# Side-chain substitutions in a minibinder directed at an MPN domain protein

The starting design is a 64-residue minibinder with two helices and three strands, modelled against an MPN domain-containing protein from the Terrabacteria group.

Target sequence: MVVADGPLVLPRSLQNEIVAHAKAGLPNEACGILGGRDGTATRFFPAINGQPSPYFYDIDSQDLLRIVLEIEDADEDIVCIYHSHVESPAFPSRTDVELAAWPDAAYLIVSLGSEPPEVKAFAIRDGKISRREITLTD

Starting design: MEEELEKIRKAFSDVPDFDVRYYRTKRGNKYFLVEYEDDDGKEKFLLVPAKSYEKAILEFRRRR

Predicted starting complex, target first:
Amino acid sequence: MVVADGPLVLPRSLQNEIVAHAKAGLPNEACGILGGRDGTATRFFPAINGQPSPYFYDIDSQDLLRIVLEIEDADEDIVCIYHSHVESPAFPSRTDVELAAWPDAAYLIVSLGSEPPEVKAFAIRDGKISRREITLTD
Amino acid sequence: MEEELEKIRKAFSDVPDFDVRYYRTKRGNKYFLVEYEDDDGKEKFLLVPAKSYEKAILEFRRRR
Repeated sequence: MVVADGPLVLPRSLQNEIVAHAKAGLPNEACGILGGRDGTATRFFPAINGQPSPYFYDIDSQDLLRIVLEIEDADEDIVCIYHSHVESPAFPSRTDVELAAWPDAAYLIVSLGSEPPEVKAFAIRDGKISRREITLTD
Repeated sequence: MEEELEKIRKAFSDVPDFDVRYYRTKRGNKYFLVEYEDDDGKEKFLLVPAKSYEKAILEFRRRR
């Protein structure tokens, strides 16, 4: 898999689904995974937050396994890990950075602390955060 | 792969009913599937991407 620091290419329909999912998860953080190729998202997999909390998320391990296998069966890769922030800005917390295990994926954060929600993407590698641009497509 | 498995076994040496299996997809992506028993006695799995298994081990240790 080729790692690119370029933009996350995100269909607007998928962003709309993700925002709706984030809102439906209140008062807890929501999470999920985007499958695709070469930085282009093609499918959204809402995931179960295995430790429901308004302050952090942890993708349920069984749900993660199911999602990874579905993405692999579709001949795709994980291009993005999404989670929501209930009140804090769209920026990775210290815990988000410490627990990031997918260096090749974009980390998409939806903050519900403002209306409209703030949506930003990052790369998290070796404890370092860098911003990734989002290219919305139709 | 032997080196990565040894590091995983060491990191989980205090975990009851621990097992780790190597898993390679048709796309060639590599994972370790860790099976363990949680504090409530329930069987759990941890999927560890081979590229970043050290981060996944840290995640597991943080939960303990």

On the binder's third strand, Leu47 rests against target Leu65 and Val68, while binder Tyr31 and Pro49 meet target Trp102. A binder loop presents Arg27 to target Asp75, Glu76 and Asp77, and the binder's second helix lies along target Leu99 to Ala101.

Every statement about binding, like every structure, comes from computation rather than measurement. Each mutant is built on and compared with the reference, the best design up to that point.

## 1. R27L and Y31V

R27L with Y31V makes the design less likely to bind, by the model. Leucine cannot keep Arg27's salt bridges to target Asp75 and Asp77, and valine removes the ring that meets target Trp102. Either change could be responsible, and the mutant has no reliable placement.

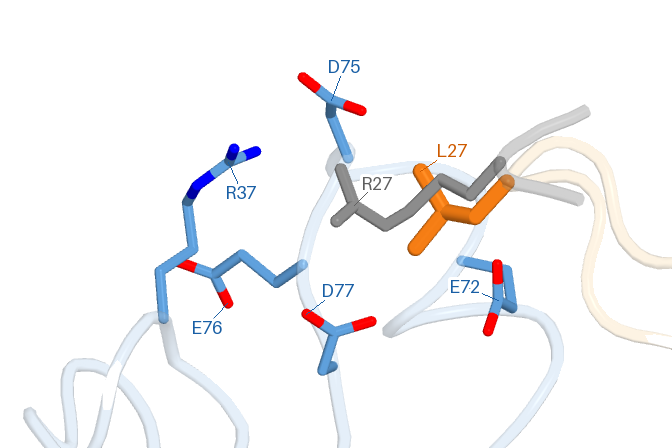
R27L is overlaid on the reference pose near target Asp75 and Asp77, with the old side chain gray, the new one orange and target residues blue. In every panel, a dashed line is a polar contact in that particular model; only those that persist from model to model count as bonds in the text.

## 2. R27H and R62H

The pair R27H and R62H gives a predicted loss. Histidine, shorter than arginine and mostly neutral, may replace neither the loop's salt bridges nor the helix's contact with target Leu99, although the new pose is uncertain.

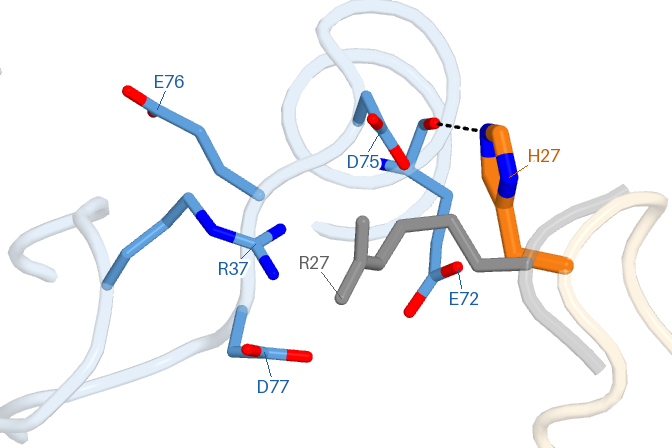
R27H is shown with target Asp75, Glu76 and Asp77.

## 3. L47F

L47F brings a predicted gain and becomes the reference. The ring keeps leucine's contacts with target Leu65 and Val68 and adds Leu64 and Ser61, with a backbone hydrogen bond to the latter. The pose shifts, so binder Tyr31 hydrogen-bonds to target Trp102 while binder Thr25 leaves target Glu72. Phenylalanine probably covers this nonpolar helical surface more fully.

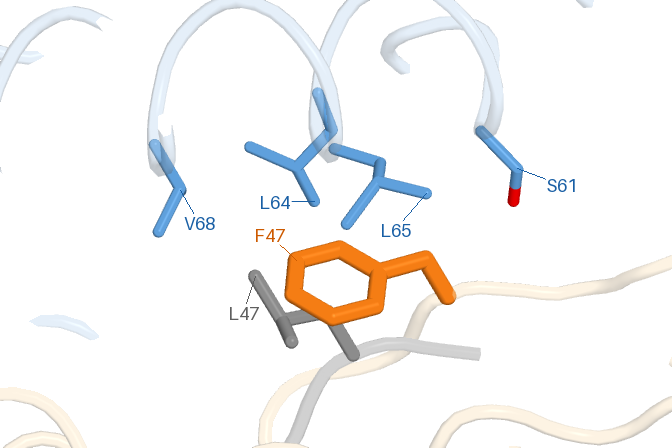
L47F is shown with target Ser61, Leu64, Leu65 and Val68.

## 4. R27Y, Y31F and R63N

Together, R27Y, Y31F and R63N produce a large predicted loss. They remove the loop charge paired with target Asp75 and Asp77, the hydroxyl available to target Trp102, and the helix charge paired with target Asp58. No dependable pose emerges, and the effects cannot be separated.

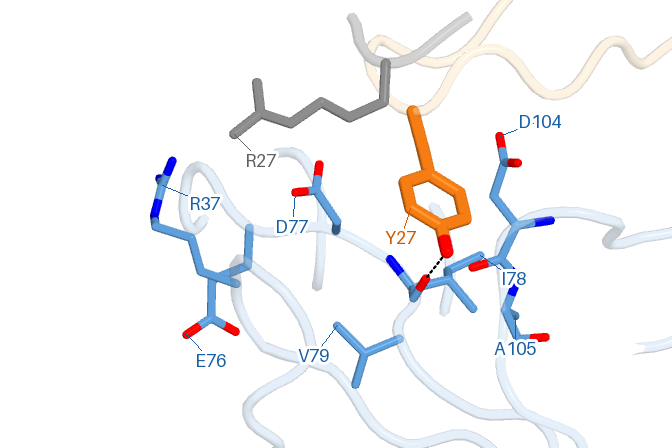
R27Y appears with target Arg37, Glu76, Asp77 and Asp104.

## 5. F47V

With F47V, the model finds binding less likely. The mutant's position is unresolved, but a short, branched valine presumably cannot span target Leu64, Leu65 and Val68 as the ring does.

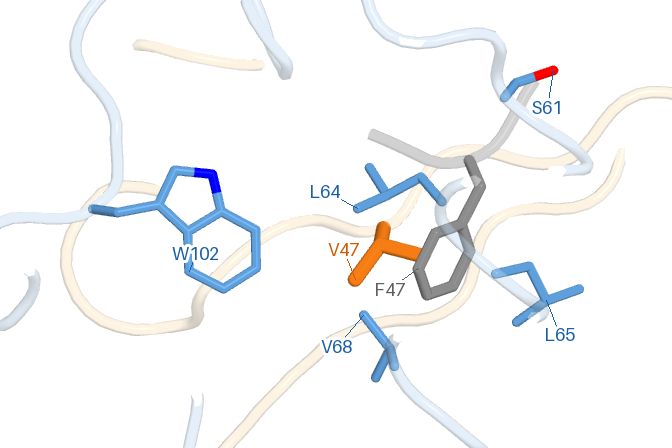
F47V appears with target Leu64, Leu65, Val68 and Trp102.

## 6. R27Q

R27Q alone is a predicted loss. Glutamine can form hydrogen bonds but not the salt bridges to target Asp75 and Asp77. Though the new pose is uncertain, this suggests that arginine's charge or reach is useful despite the nearby positive charge of target Arg37.

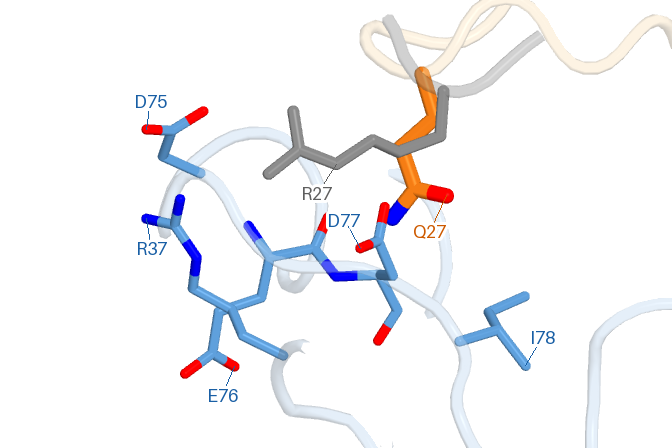
R27Q is overlaid on the reference pose near target Arg37, Asp75 and Asp77.

## 7. F45L, L46R and F47Y

The third-strand substitutions F45L, L46R and F47Y leave the design far less likely to bind, by the model. In the reference, binder Phe45 lies against target Ser61, Gln62 and Leu65, while binder Leu46 only grazes that serine. Tyrosine's hydroxyl may suit the nonpolar patch poorly, but there is no trustworthy pose to confirm this.

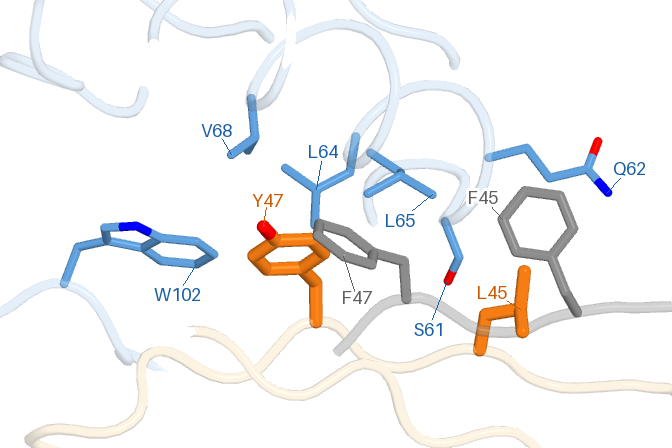
F47Y and F45L are shown with target Ser61, Gln62, Leu64, Leu65 and Val68.

## 8. F47N, K51I and R63G

A large predicted loss follows F47N, K51I and R63G. A small amide replaces the ring facing the target's leucines, the lysine touching target Pro103 goes, and glycine gives up the salt bridge to target Asp58. Each could contribute, and the model cannot place the mutant reliably.

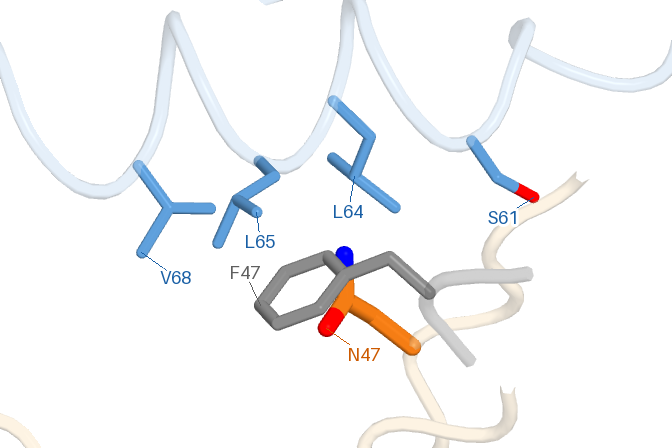
F47N is shown with target Ser61, Leu64, Leu65 and Val68.

## 9. K26M and E59Y

K26M with E59Y also gives a large predicted loss. Binder Lys26 only brushes target Glu72 and Asp75, and binder Glu59 hydrogen-bonds to target Gln51. These modest contacts do not readily explain so large an effect, and the new pose is unsettled.

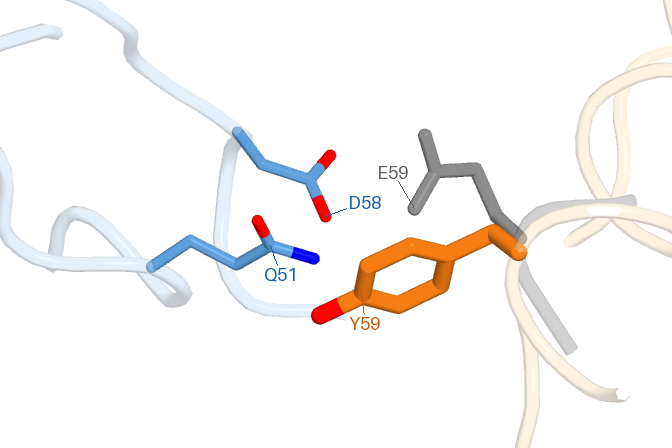
E59Y is overlaid on the reference pose near target Gln51 and Asp58.

## 10. R27L, F45K and F47Y

By the model, R27L, F45K and F47Y make binding far less likely. The loop loses its salt-bridging arginine, while a charge and a hydroxyl enter the strand facing target Leu65. Polarity seems mismatched at both sites, though the new contacts are unknown.

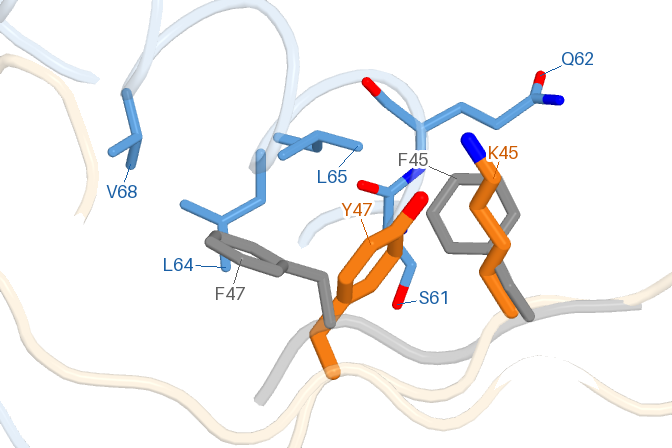
F47Y and F45K are overlaid on the reference pose near target Gln62, Leu64, Leu65 and Val68.

## 11. D19E, P49L and R62F

D19E, P49L and R62F yield a predicted gain, and all three enter the reference. Binder Arg62 has no stable contact in the preceding reference, whereas Phe62 meets target Phe56, Thr95 and Leu99. Binder Leu49 keeps proline's contact with target Trp102 but not Ala101, and position 19 stays outside the interface. Elsewhere, binder Thr25 regains target Glu72, while binder Tyr31 and Phe47 lose their hydrogen bonds to target Trp102 and Ser61. The new aromatic packing is a plausible cause, as is removing proline from a strand.

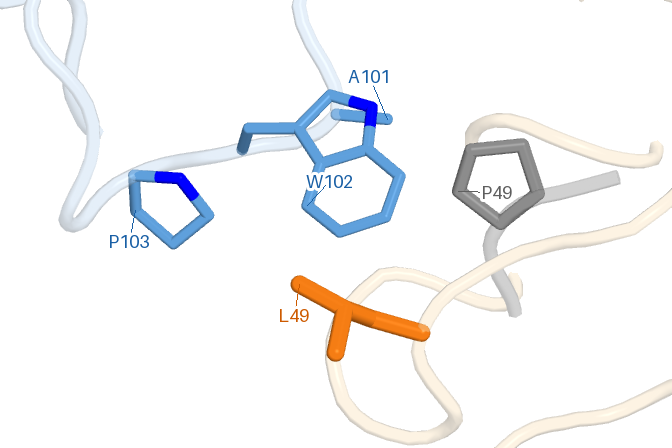
P49L appears with target Ala101, Trp102 and Pro103.

## 12. K51R

K51R results in a predicted loss. Arginine preserves this loop's salt bridge to target Asp104 but not lysine's contact with target Pro103, and binder Tyr31 loses a hydrogen bond to target Glu72. Shape apparently matters here as well as charge.

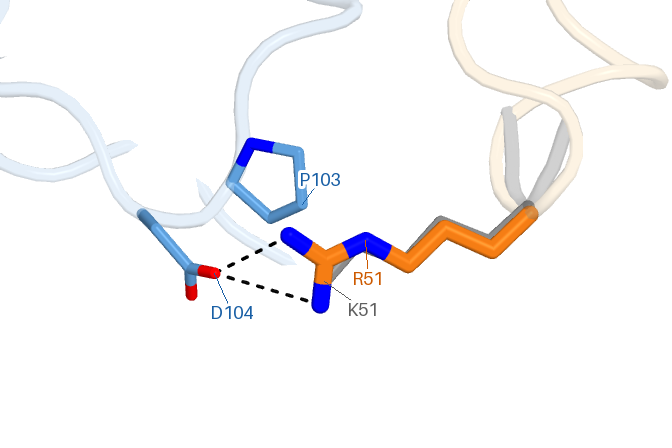
K51R appears with target Pro103 and Asp104.

## 13. K55W

The K55W mutant is less likely to bind, by the model. From the second helix, Lys55 lies against target Ala100 and Ala101 and hydrogen-bonds to the backbone of Glu98. Tryptophan finds no lasting contact, perhaps because its bulky ring cannot follow the same path, and binder Tyr31 loses its packing against target Trp102.

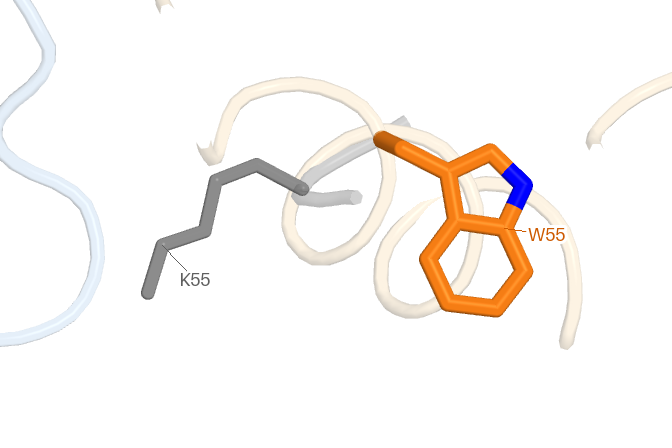
K55W is shown with the reference binder overlaid on the new pose and no target residue near enough to draw.

## 14. S52N, E59N and R63Q

Combining S52N, E59N and R63Q causes a large predicted loss. In the reference, binder Ser52 hydrogen-bonds to the backbone of target Ala101, and binder Arg63 engages target Asp58 and Ser61. Disturbing these may outweigh any relief of repulsion between binder Glu59 and target Asp58, but the mutant's placement is doubtful.

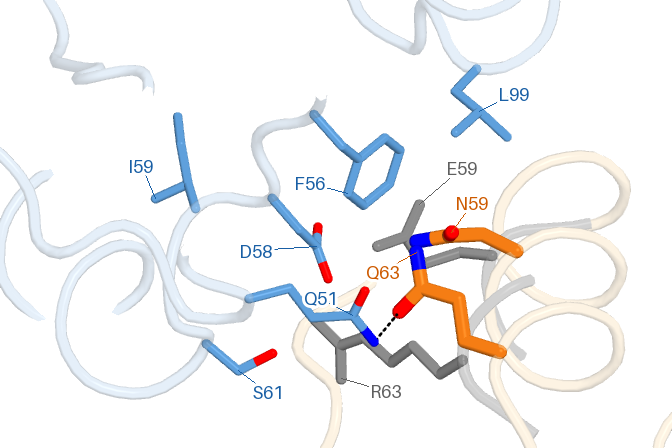
R63Q and E59N are shown with target Gln51, Asp58, Ser61 and Leu99.

## 15. L49A, S52F and F62Q

With L49A, S52F and F62Q, modelled binding is far less likely. Alanine offers target Trp102 less surface, glutamine replaces the ring against target Phe56 and Leu99, and phenylalanine may crowd target Ala101. No reliable pose distinguishes these explanations.

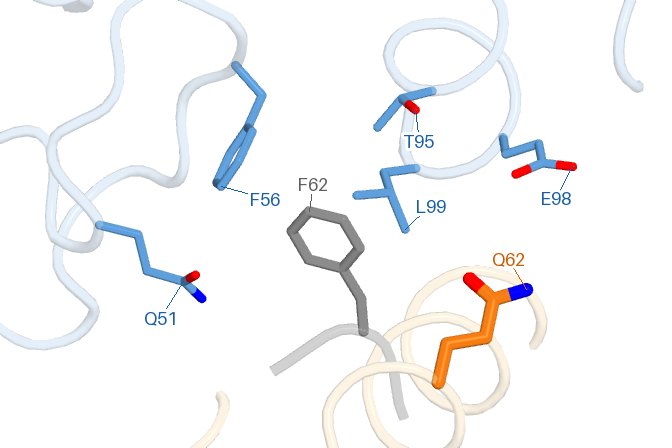
F62Q is overlaid on the reference pose near target Phe56, Thr95 and Leu99.

## 16. T25A and F47L

T25A with the reversion F47L amounts to a large predicted loss. On the first strand, alanine still touches target Glu72 but loses the hydrogen bond, and binder Arg27 and Asn29 also lose contacts there. Leucine keeps target Leu65 and Val68 but not Leu64, consistent with the ring's advantage in mutant 3, though T25A may share responsibility.

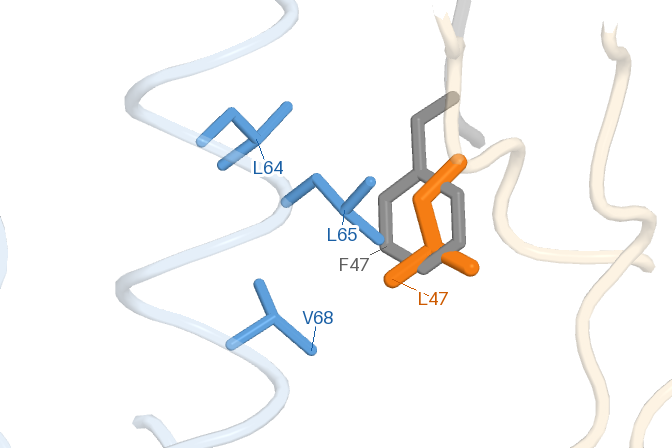
F47L is shown with target Leu64, Leu65 and Val68.

## 17. K10E, F45M and E59L

K10E, F45M and E59L make the design more likely to bind, by the model, and are carried forward. Binder Met45 reproduces phenylalanine's contacts with target Ser61, Gln62 and Leu65, while position 10, in the first helix, stays off the interface. Binder Leu59 only skims target Asp58 and Leu99, but removing a negative charge beside that aspartate may help.

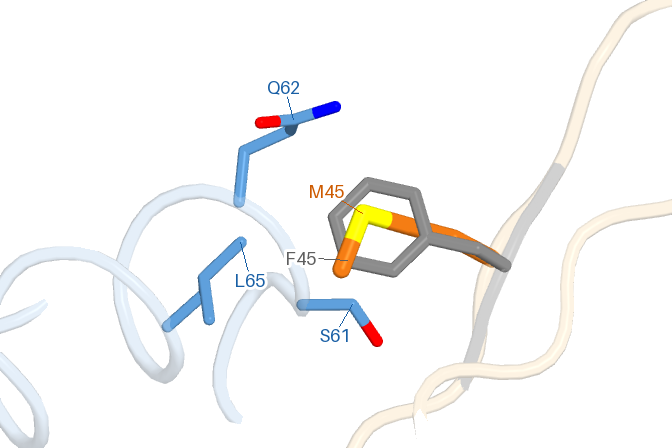
F45M appears with target Ser61, Gln62 and Leu65.

## 18. K42R and F60Y

K42R and F60Y give a predicted gain and join the reference. Neither the third-strand position 42 nor the helical position 60 holds a target contact before or after. Binder Arg63 gains packing against target Asp58, but the contacts offer no direct explanation.

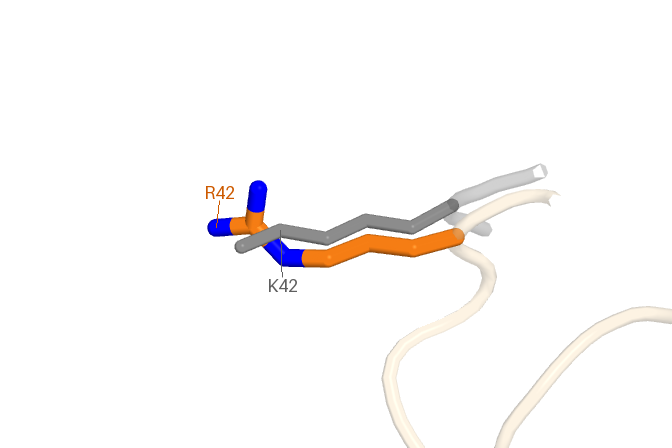
K42R is shown with no target residue near enough to draw.

## 19. F12L, D40K and K51R

F12L, D40K and K51R lead to a predicted loss. Binder positions 12 and 40 make no persistent target contact. As in mutant 12, Arg51 keeps the salt bridge to target Asp104 but leaves Pro103, which may account for part of the result.

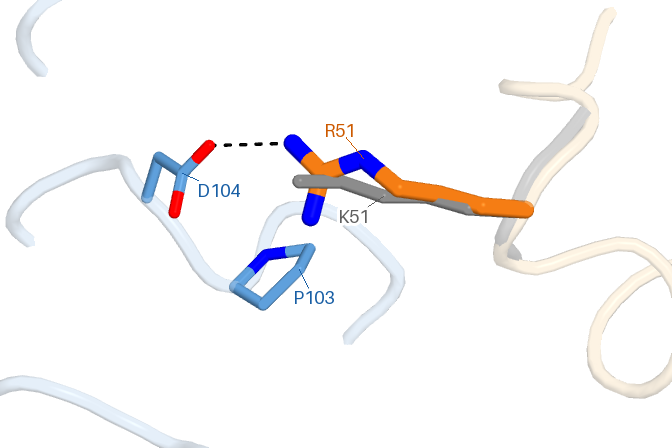
K51R is shown with target Pro103 and Asp104.

## The resulting design and the target's preferences

Mutant 18 is the best design and, by the model, far more likely to bind than the start. It carries K10E, D19E, K42R, F45M, L47F, P49L, E59L, F60Y and R62F.

Final design: MEEELEKIREAFSDVPDFEVRYYRTKRGNKYFLVEYEDDDGREKMLFVLAKSYEKAILLYRFRR

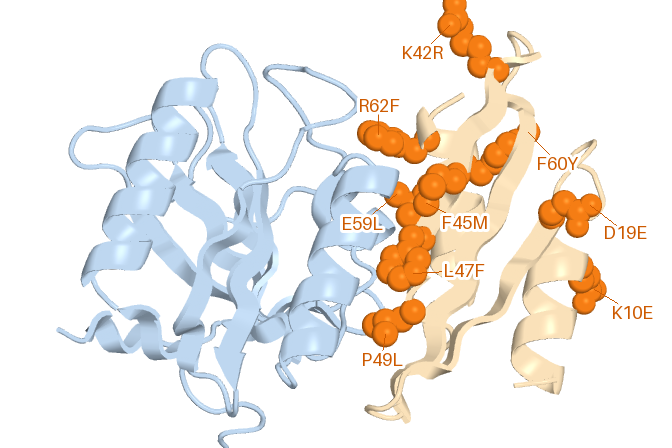
The final complex shows the target in pale blue, the binder in pale orange and side chains that differ from the start as orange spheres.

The predictions favor a nonpolar third strand, most clearly phenylalanine at binder position 47 against target Leu64, Leu65 and Val68. Binder Met45 and Leu49 extend this surface toward target Gln62 and Trp102, and binder Leu59 and Phe62 cover target Leu99, although these four are supported only in combination with other substitutions.

Around this center, the predictions favor complementary polar groups. Binder Arg27 pairs with target Glu72, Asp75 and Asp77, binder Lys51 with target Asp104, and binder Arg63 with target Asp58. Binder Thr25, Asn29 and Tyr31 hydrogen-bond to target Glu72, while binder Ser52 and Lys55 reach the target backbone. Single substitutions argue against a smaller aliphatic residue at binder position 47, glutamine at 27, arginine at 51 and tryptophan at 55. Combined ones caution, less specifically, against polar groups at 45, 47 or 62 and larger side chains at 52.